Interviewer: The target is Immunity protein 35 of a polymorphic toxin system, from Actinocorallia, possibly just one domain of it.

Target sequence: MSRLEYLEDLGRELAGLGVGARVVSGEVPVLRVENPGPPVLDEVVGCEFGPGGALWFFWVGAGVLLAPVGEVGAARERVALVLAMAEGAES

Starting antibody Fv, numbered sequentially along each chain: VH: EVQLLESGPELVRLGASVKVSCKASGYTFTDHPIYWVKQSHGKSLEWIGYIYPEDGYTSYNQKFKGKATLTVDKSSSTAFMHLNSLTSEDSAVYYCARRYDDGSYDTYLDYWGQGTSVTVSS VL: DIVMTQAAPSVPVTPGESVSISCRSSKSLEDSFGVTWLYWFLQRPGQSPQLLIYRVSKRYSGVPDRFSGSGSGTAFTLRISKVEAEDVGVYYCMQMLEPPFTFGGGTKLDVK

Predicted starting complex, target first:
């Protein structure tokens, strides 16, 4: 599968949780993630080679690894965790 | 059955070039990177680089940048390594290996070619 | 570059005995999720390397259970219990945490 296809898979998993996400095509594809509630948190997930030589989802801005691309459920859970923490901090 | 079949031994002159092939069979070629490894005189192993056939992405050991160029032909399920400007230090056995990759943490170099001997002569 | 060191260039062993082969890395091979990217290969005389162990301790399919891997951080061990004549060859550790991916210098198992 291509990097674009992996990001599309993650976007579909997030949509299943009610999390808005949009793949942005370009020379390097990314997934922009939105919080389903107000306010919207825009976070960018990328797809790059990392440990093991494997392809990983990662937070582009922070450079923090999320999961290998075949572990899409783990990536979804970790994105959801971050969004939940951001909502809590807004109180 | 997964197999990697490398091209035969090469005897080449100083300053020449050589192209080693690695024909893959028994699996979906574009799903798994091909790694290249150098072994001088049955001693240390050195990683040269890898290529991801899906999109042609390459990663090189800095030591081999400018020396090695990795390519693939998807239609023939074949990976290639081109070595230029050969010196006696390039005389070695060169392996291709498949990195099994299903997107999980369990990834590994599980199938290796038989090795291609390159001998550089004056 | 992560340097992989196998201090013993060779180890003599008698069939039926057990042996341990050591490997050290110049930095931790653990990633931020606690996964450690250390591998073991056997190269029998005249053959290609073959995978034995991945991720420190996981045996590759078809590898006998007399082979076991252990370790963490920067220190790793391959143990071979009840060595057999077919175990002769050179054993390499390899790190795949980050490029350039690097091998140890090898430890030859000299089976009598």
């Amino acid at each position: 599968m291509s990097r674009l296809e992996y990001l599309e898979d993650l976007g579909r998993e997030l949509a299943g949780l009610g999390v808005g996400a949009r793949v942005v095509s370009g020379e390097v594809p990314v997934l922009r993630v939105e919080n389903p509630g107000p306010p919207v948190l825009d976070e960018v997930v990328g797809c790059e080679f990392g440990p093991g030589g494997a392809l990983w989802f990662f937070w582009v801005g922070a450079g923090v690894l999320l999961a290998p691309v075949g572990e899409v459920g783990a990536a979804r859970e970790r994105v959801a965790l971050v969004l939940a923490m951001a909502e809590g901090a807004e109180s | 059955e997964v197999q990697l079949l490398e091209s035969g031994p090469e005897l080449v002159r100083l300053g020449a070039s050589v192209k080693v092939s690695c024909k893959a069979s028994g699996y979906t070629f574009t799903d798994h990177p091909i790694y290249w490894v150098k072994q001088s005189h049955g001693k240390s192993l050195e990683w040269i680089g890898y290529i991801y056939p899906e999109d042609g992405y390459t990663s090189y050991n800095q030591k081999f940048k400018g020396k090695a160029t990795l390519t693939v032909d998807k239609s023939s399920s074949t990976a290639f390594m081109h070595l230029n400007s050969l010196t006696s230090e390039d005389s070695a056995v060169y392996y291709c290996a498949r990195r099994y990759d299903d997107g999980s943490y369990d990834t590994y170099l599980d199938y290796w070619g038989q090795g291609t001997s390159v001998t550089v002569s004056s | 570059d992560i340097v992989m060191t196998q201090a013993a260039p060779s180890v003599p062993v008698t069939p039926g005995e057990s042996v341990s082969i050591s490997c050290r890395s110049s930095k931790s091979l653990e990633d931020s999720f606690g996964v450690t990217w250390l591998y073991w290969f056997l190269q029998r005389p005249g053959q290609s390397p073959q995978l034995l162990i991945y991720r420190v301790s996981k045996r590759y399919s078809g590898v006998p259970d007399r082979f076991s891997g252990s370790g963490s951080g920067t220190a790793f061990t391959l143990r071979i219990s009840k060595v057999e004549a077919e175990d002769v060859g050179v054993y390499y550790c390899m790190q795949m945490l980050e490029p350039p991916f690097t091998f140890g210098g090898g430890t030859k198992l000299d089976v009598k």

Designer: Every structure and binding outcome here is a computer prediction, and none is a measurement.

Interviewer: What does light Leu97Ile do, in CDR-L3?

Designer: Predicted affinity is essentially unchanged. Leucine rests against the target's Pro51, while isoleucine, branching closer to the backbone, only grazes Pro51 and Gly52. That hydrophobic contact seems to matter little, and the starting design remains the reference.

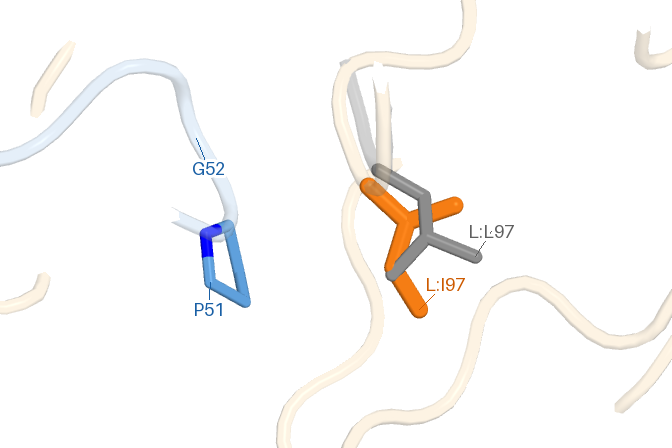
Light Leu97Ile beside target Pro51 and Gly52, with the old side chain in gray, the new one in orange and target residues in blue. Dashes in these pictures mark polar contacts in a single prediction; the text counts only contacts that most of the models share.

Interviewer: And heavy Ser104Arg, in CDR-H3?

Designer: It is predicted to boost binding and becomes the reference. Serine hardly reaches the target's Pro68 and Glu71. Arginine lies along Gly70 and Glu71, hydrogen-bonds to the Gly70 backbone and forms a salt bridge with Glu71, so its length and positive charge appear to suit this acidic loop. New contacts elsewhere may also help: heavy Pro33 meets target Phe49, and heavy Thr107 touches target Ala54 and hydrogen-bonds to the Gly52 backbone.

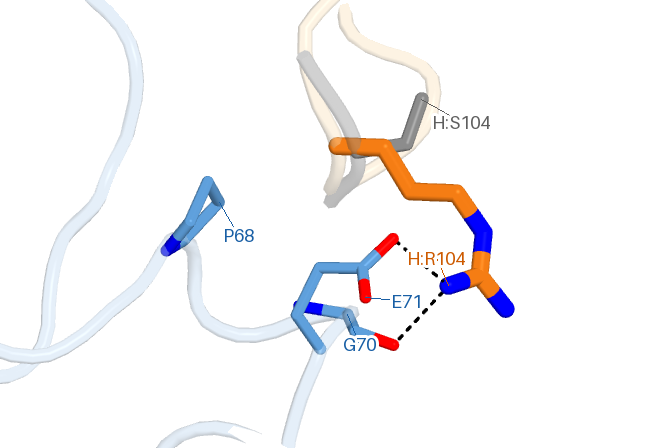
Heavy Ser104Arg with target Pro68, Gly70 and Glu71.

Interviewer: What about its neighbor, with heavy Tyr105Ala?

Designer: This variant is predicted to bind more weakly, so tyrosine stays. The ring lies against the target's Trp56, Pro68 and Glu71, a surface that alanine's methyl group scarcely reaches. Heavy Arg104 also loses its packing and salt bridge with Glu71, and heavy Thr107 leaves target Ala54. The ring may therefore steady the surrounding loop too.

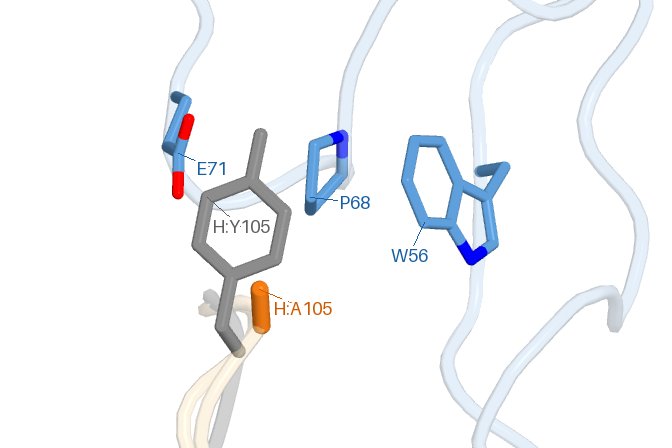
Heavy Tyr105Ala with target Trp56, Pro68 and Glu71.

Interviewer: How does heavy Tyr57Ile fare, in CDR-H2?

Designer: Predicted binding holds level, and the reference stands. Tyrosine contacts the target's Arg3 and Phe49 and hydrogen-bonds to Glu48. Isoleucine keeps only the nonpolar contact with Phe49, which suggests that tyrosine's other interactions add little overall.

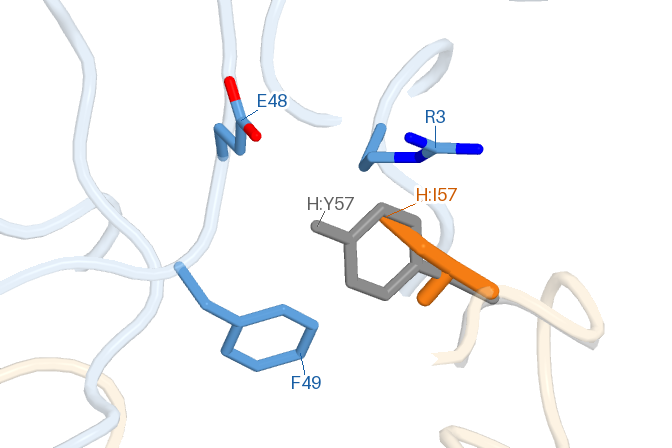
Heavy Tyr57Ile with target Arg3, Glu48 and Phe49.

Interviewer: What happens with light Leu97Pro?

Designer: Predicted affinity decreases, and the edit is dropped. Leucine's packing against target Pro51 gives way to faint contact with Gly50, Pro51 and Gly52, and heavy Pro33 loses target Phe49. Isoleucine loosens the Pro51 contact without a penalty, so the likelier cause is proline's constraint on the CDR-L3 backbone.

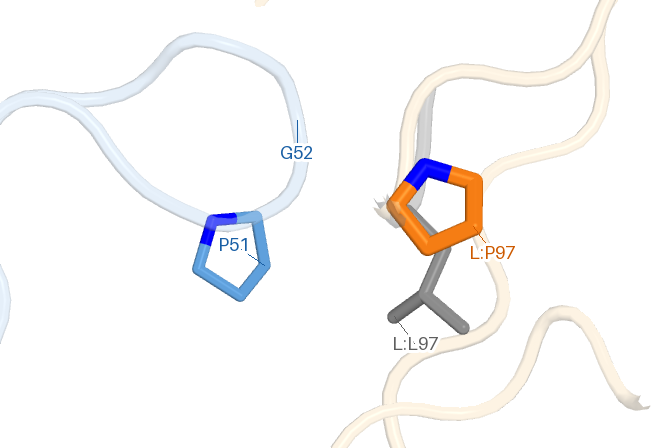
Light Leu97Pro next to target Pro51 and Gly52.

Interviewer: And light Asp31Tyr, in CDR-L1?

Designer: It makes no real difference to predicted binding, so aspartate stays. Both residues touch the target's Pro51, and the larger tyrosine also reaches Leu65. However, light Phe33 loses target Leu65 and Leu66, and heavy Arg104 loses its hydrogen bond to target Gly70. The gain and losses may cancel.

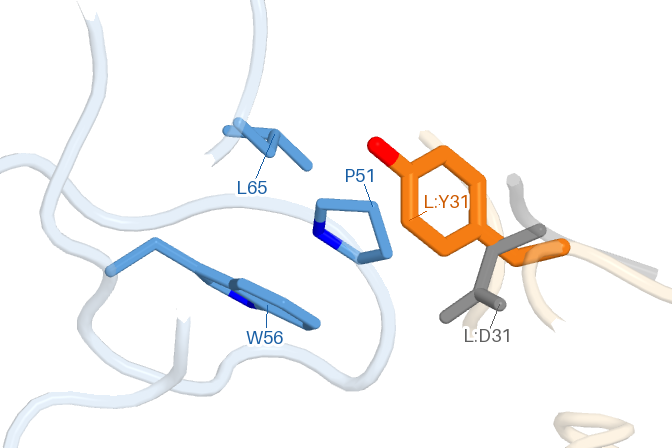
Light Asp31Tyr with target Pro51, Trp56 and Leu65.

Interviewer: How does light Leu97Ile behave now that the reference carries heavy Arg104?

Designer: Again, predicted affinity is about the same, and leucine is kept. Isoleucine gives up the close fit against target Pro51 and merely brushes Gly50, Pro51 and Gly52. The swap seems tolerated in either background.

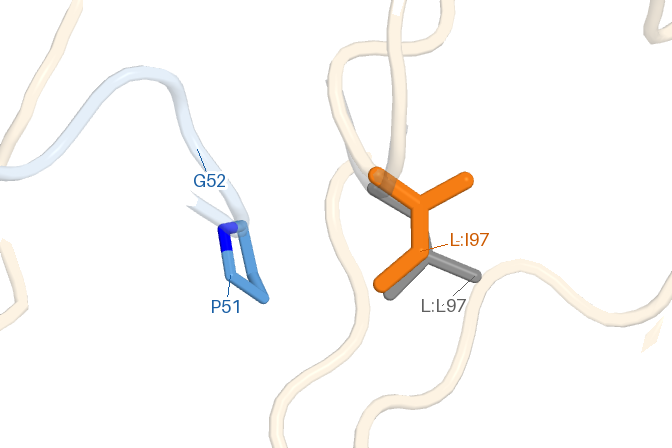
Light Leu97Ile, in the heavy Arg104 background, near target Pro51 and Gly52.

Interviewer: What does light Tyr39Arg do, in CDR-L1?

Designer: It is predicted to diminish binding and is set aside. Tyrosine only skims the target's Gly52, and arginine makes no lasting contact with the target, so the contacts hardly explain the result. This position usually lies near where the heavy and light chains meet, and a charge there might disturb the loops' support.

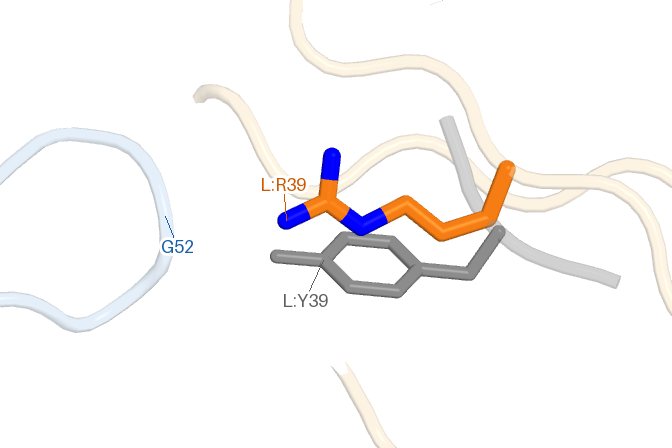
Light Tyr39Arg with target Gly52.

Interviewer: And heavy Tyr105Asn?

Designer: The variant is predicted to bind more weakly, and the reference keeps tyrosine. Asparagine makes only glancing contact with the target's Trp56, Pro68 and Glu71, and heavy Arg104 loses its hydrogen bond to the Gly70 backbone. Together with alanine, this suggests that the site needs a broad side chain, since neither a small nonpolar one nor a small polar one replaces the ring.

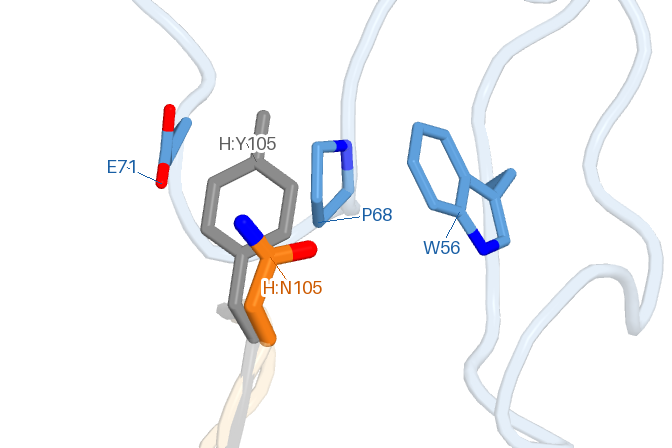
Heavy Tyr105Asn alongside target Trp56, Pro68 and Glu71.

Interviewer: Staying in CDR-H3, what about heavy Thr107Arg?

Designer: Predicted affinity decreases sharply, and the edit is discarded. Threonine hydrogen-bonds to the backbone of target Gly52 and sits against Ala54. With arginine, the complex has no reliably predicted arrangement, so there are no new contacts to interpret. A long, charged side chain plausibly cannot fit so close to the target's backbone.

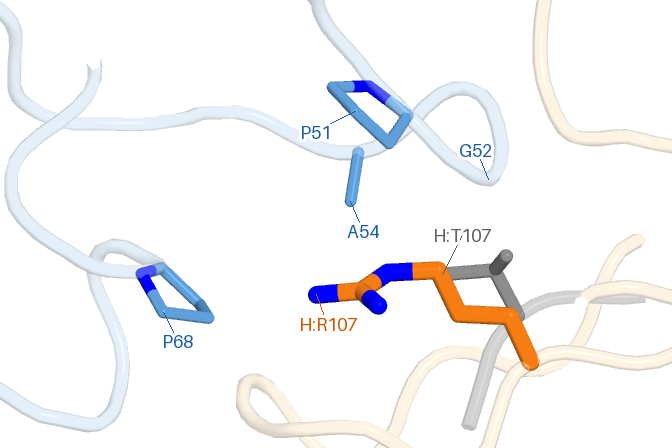
Heavy Thr107Arg with target Pro51, Gly52, Ala54 and Pro68.

Interviewer: What comes of light Met96His, in CDR-L3?

Designer: Predicted binding stays much as it is, and methionine remains. Both residues lie against target Gly52 and share a backbone-to-backbone hydrogen bond with it. Histidine adds a further hydrogen bond to that backbone, while heavy Pro33 loses target Phe49. The main-chain bond, which either residue can supply, may matter more than the side chain.

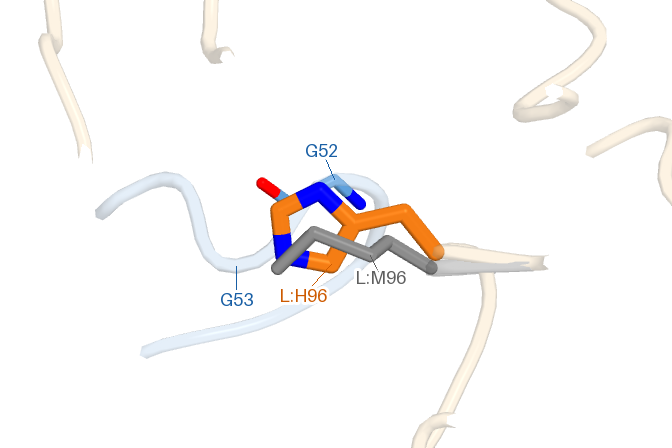
Light Met96His with target Gly52 and Gly53.

Interviewer: And heavy Thr107Asn?

Designer: Predicted affinity is comparable, so the reference is unchanged. Asparagine keeps the contact with target Ala54 but lacks threonine's hydrogen bond to Gly52, and heavy Arg104 loses its own to target Gly70. Given the arginine result, compact size seems more important at 107 than that particular hydrogen bond.

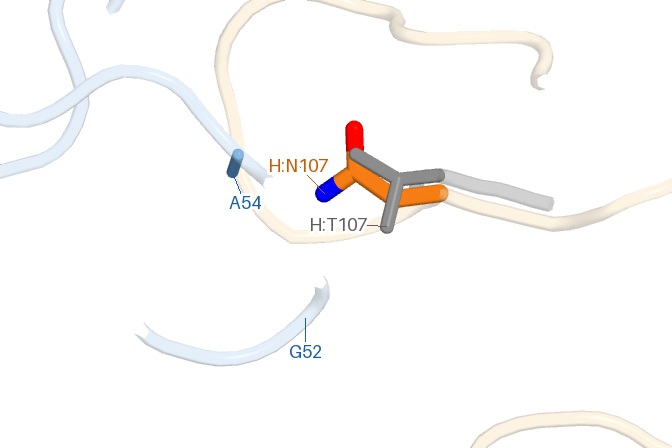
Heavy Thr107Asn beside target Gly52 and Ala54.

Interviewer: How about heavy Pro33Trp, in CDR-H1?

Designer: This variant is predicted to bind far more weakly and is not kept. Proline sits against the target's Phe49, whereas tryptophan yields no dependable model of the complex. Pairing aromatic rings can be favorable, but this space is probably too tight for an indole.

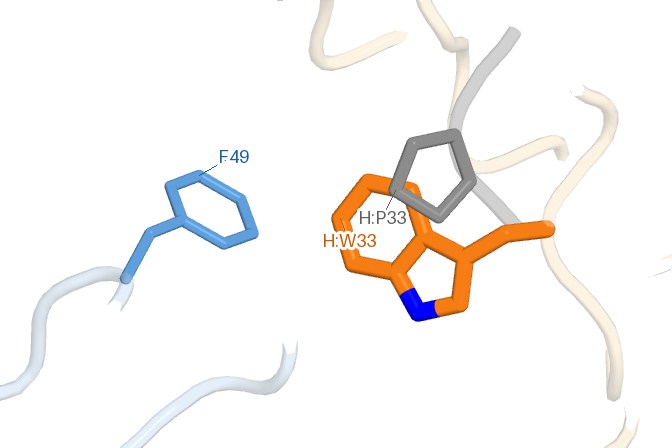
Heavy Pro33Trp with target Phe49.

Interviewer: What does heavy Tyr50Arg do, in CDR-H2?

Designer: It leaves predicted binding about level, so tyrosine stays. Either residue lies against target Phe49, and arginine's long chain and flat charged tip are reasonable partners for a ring. Heavy Tyr52 gains contact with target Leu55 and heavy Tyr57 packs against target Glu48, while heavy Thr107 loses target Ala54, apparently an even trade.

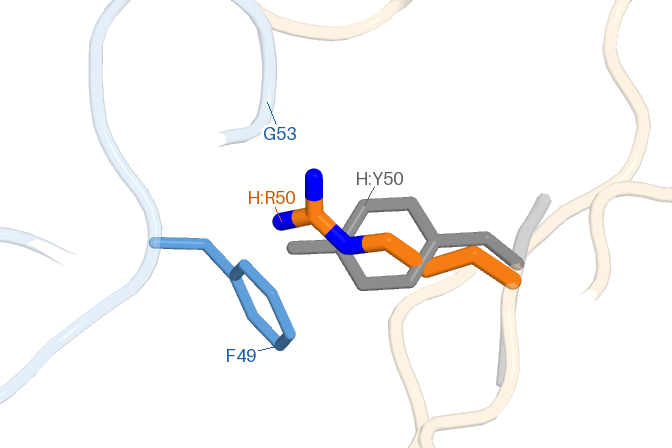
Heavy Tyr50Arg with target Phe49 and Gly53.

Interviewer: And heavy Tyr57Asp?

Designer: Predicted affinity increases, and this becomes the reference, with heavy Arg104 retained. Aspartate gives up tyrosine's packing against the target's Arg3 and Phe49 and its hydrogen bond to Glu48, but forms a salt bridge with Arg3, on the helix near the N-terminus. That attraction appears to outweigh having the similarly charged Glu48 close by. Since isoleucine brings no gain, charge is a likelier explanation than simply removing the ring.

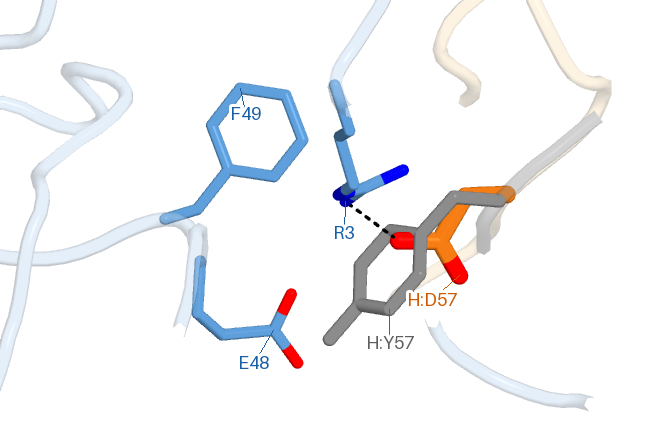
Heavy Tyr57Asp among target Arg3, Glu48 and Phe49.

Interviewer: What happens with heavy Pro33Asn?

Designer: It is predicted to boost binding, and it joins heavy Arg104 and Asp57 in the new reference. Asparagine rests against target Phe49 just as proline does, so the contacts do not account for the gain. It is compact, unlike tryptophan, and may let CDR-H1 settle more freely than proline allows.

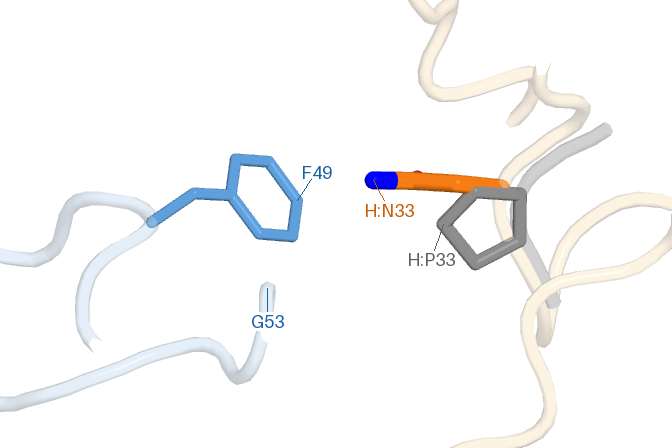
Heavy Pro33Asn near target Phe49 and Gly53.

Interviewer: And heavy Tyr52Phe, in CDR-H2?

Designer: Predicted affinity barely moves, and tyrosine is retained. Removing the hydroxyl costs the hydrogen bond to the backbone of target Met1, and the contact with Arg3 goes too. The ring still meets Phe49, which is probably this position's more useful role.

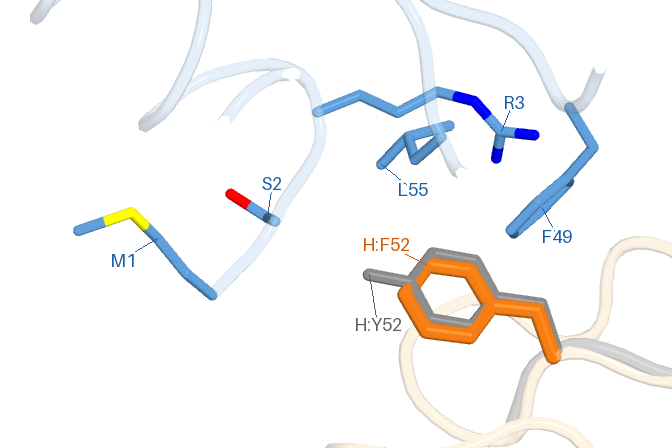
Heavy Tyr52Phe with target Met1, Ser2, Arg3, Phe49 and Leu55.

Interviewer: What about light Phe33Met, in CDR-L1?

Designer: The variant is predicted to bind about as tightly, so the reference stands. Phenylalanine spans the target's Trp56, Leu65, Leu66 and Arg78, while methionine covers only Trp56 and Leu65. A flexible hydrophobic side chain seems sufficient on this largely nonpolar patch.

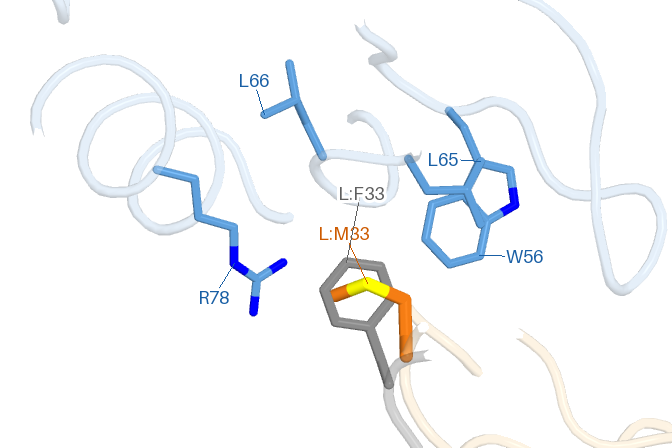
Light Phe33Met with target Trp56, Leu65, Leu66 and Arg78.

Interviewer: Which design comes out best overall?

Designer: The one carrying heavy Pro33Asn/Tyr57Asp/Ser104Arg, with the light chain unchanged. It is predicted to bind far more tightly than the starting design, although confidence in its modelled interface is only moderate.

Final sequence: VH: EVQLLESGPELVRLGASVKVSCKASGYTFTDHNIYWVKQSHGKSLEWIGYIYPEDGDTSYNQKFKGKATLTVDKSSSTAFMHLNSLTSEDSAVYYCARRYDDGRYDTYLDYWGQGTSVTVSS VL: DIVMTQAAPSVPVTPGESVSISCRSSKSLEDSFGVTWLYWFLQRPGQSPQLLIYRVSKRYSGVPDRFSGSGSGTAFTLRISKVEAEDVGVYYCMQMLEPPFTFGGGTKLDVK

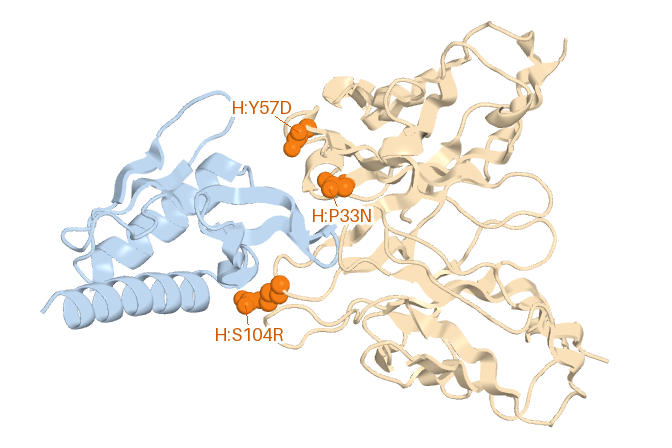
The whole final complex, with the target in pale blue, the antibody in pale orange and the side chains that differ from the start as orange spheres.

Interviewer: What does this target want from a binder?

Designer: The predictions favor complementary charges on either side of a closely fitted center. Heavy 104 suits a long, positive side chain that reaches target Glu71 and the Gly70 backbone. Heavy 57 suits a negative one, joining heavy Asp55 at target Arg3.

They also favor a broad ring at heavy 105, over target Trp56 and Pro68, and a hydrophobic residue at light 33, against target Trp56 and Leu65. Around target Phe49, heavy 33 does best with compact asparagine, heavy 52 accepts either tyrosine or phenylalanine, and heavy 50 accepts tyrosine or arginine.

The target's stretch from Pro51 to Leu55 is held largely through its backbone, by hydrogen bonds from light Met96 and heavy Arg99, Asp101 and Thr107, with light Asp31 and Trp37 resting against Pro51. Heavy 107 appears to need a compact side chain there.

The predictions argue against shrinking heavy Tyr105, placing proline at light 97 or arginine at light 39, and above all crowding the center with tryptophan at heavy 33 or arginine at heavy 107.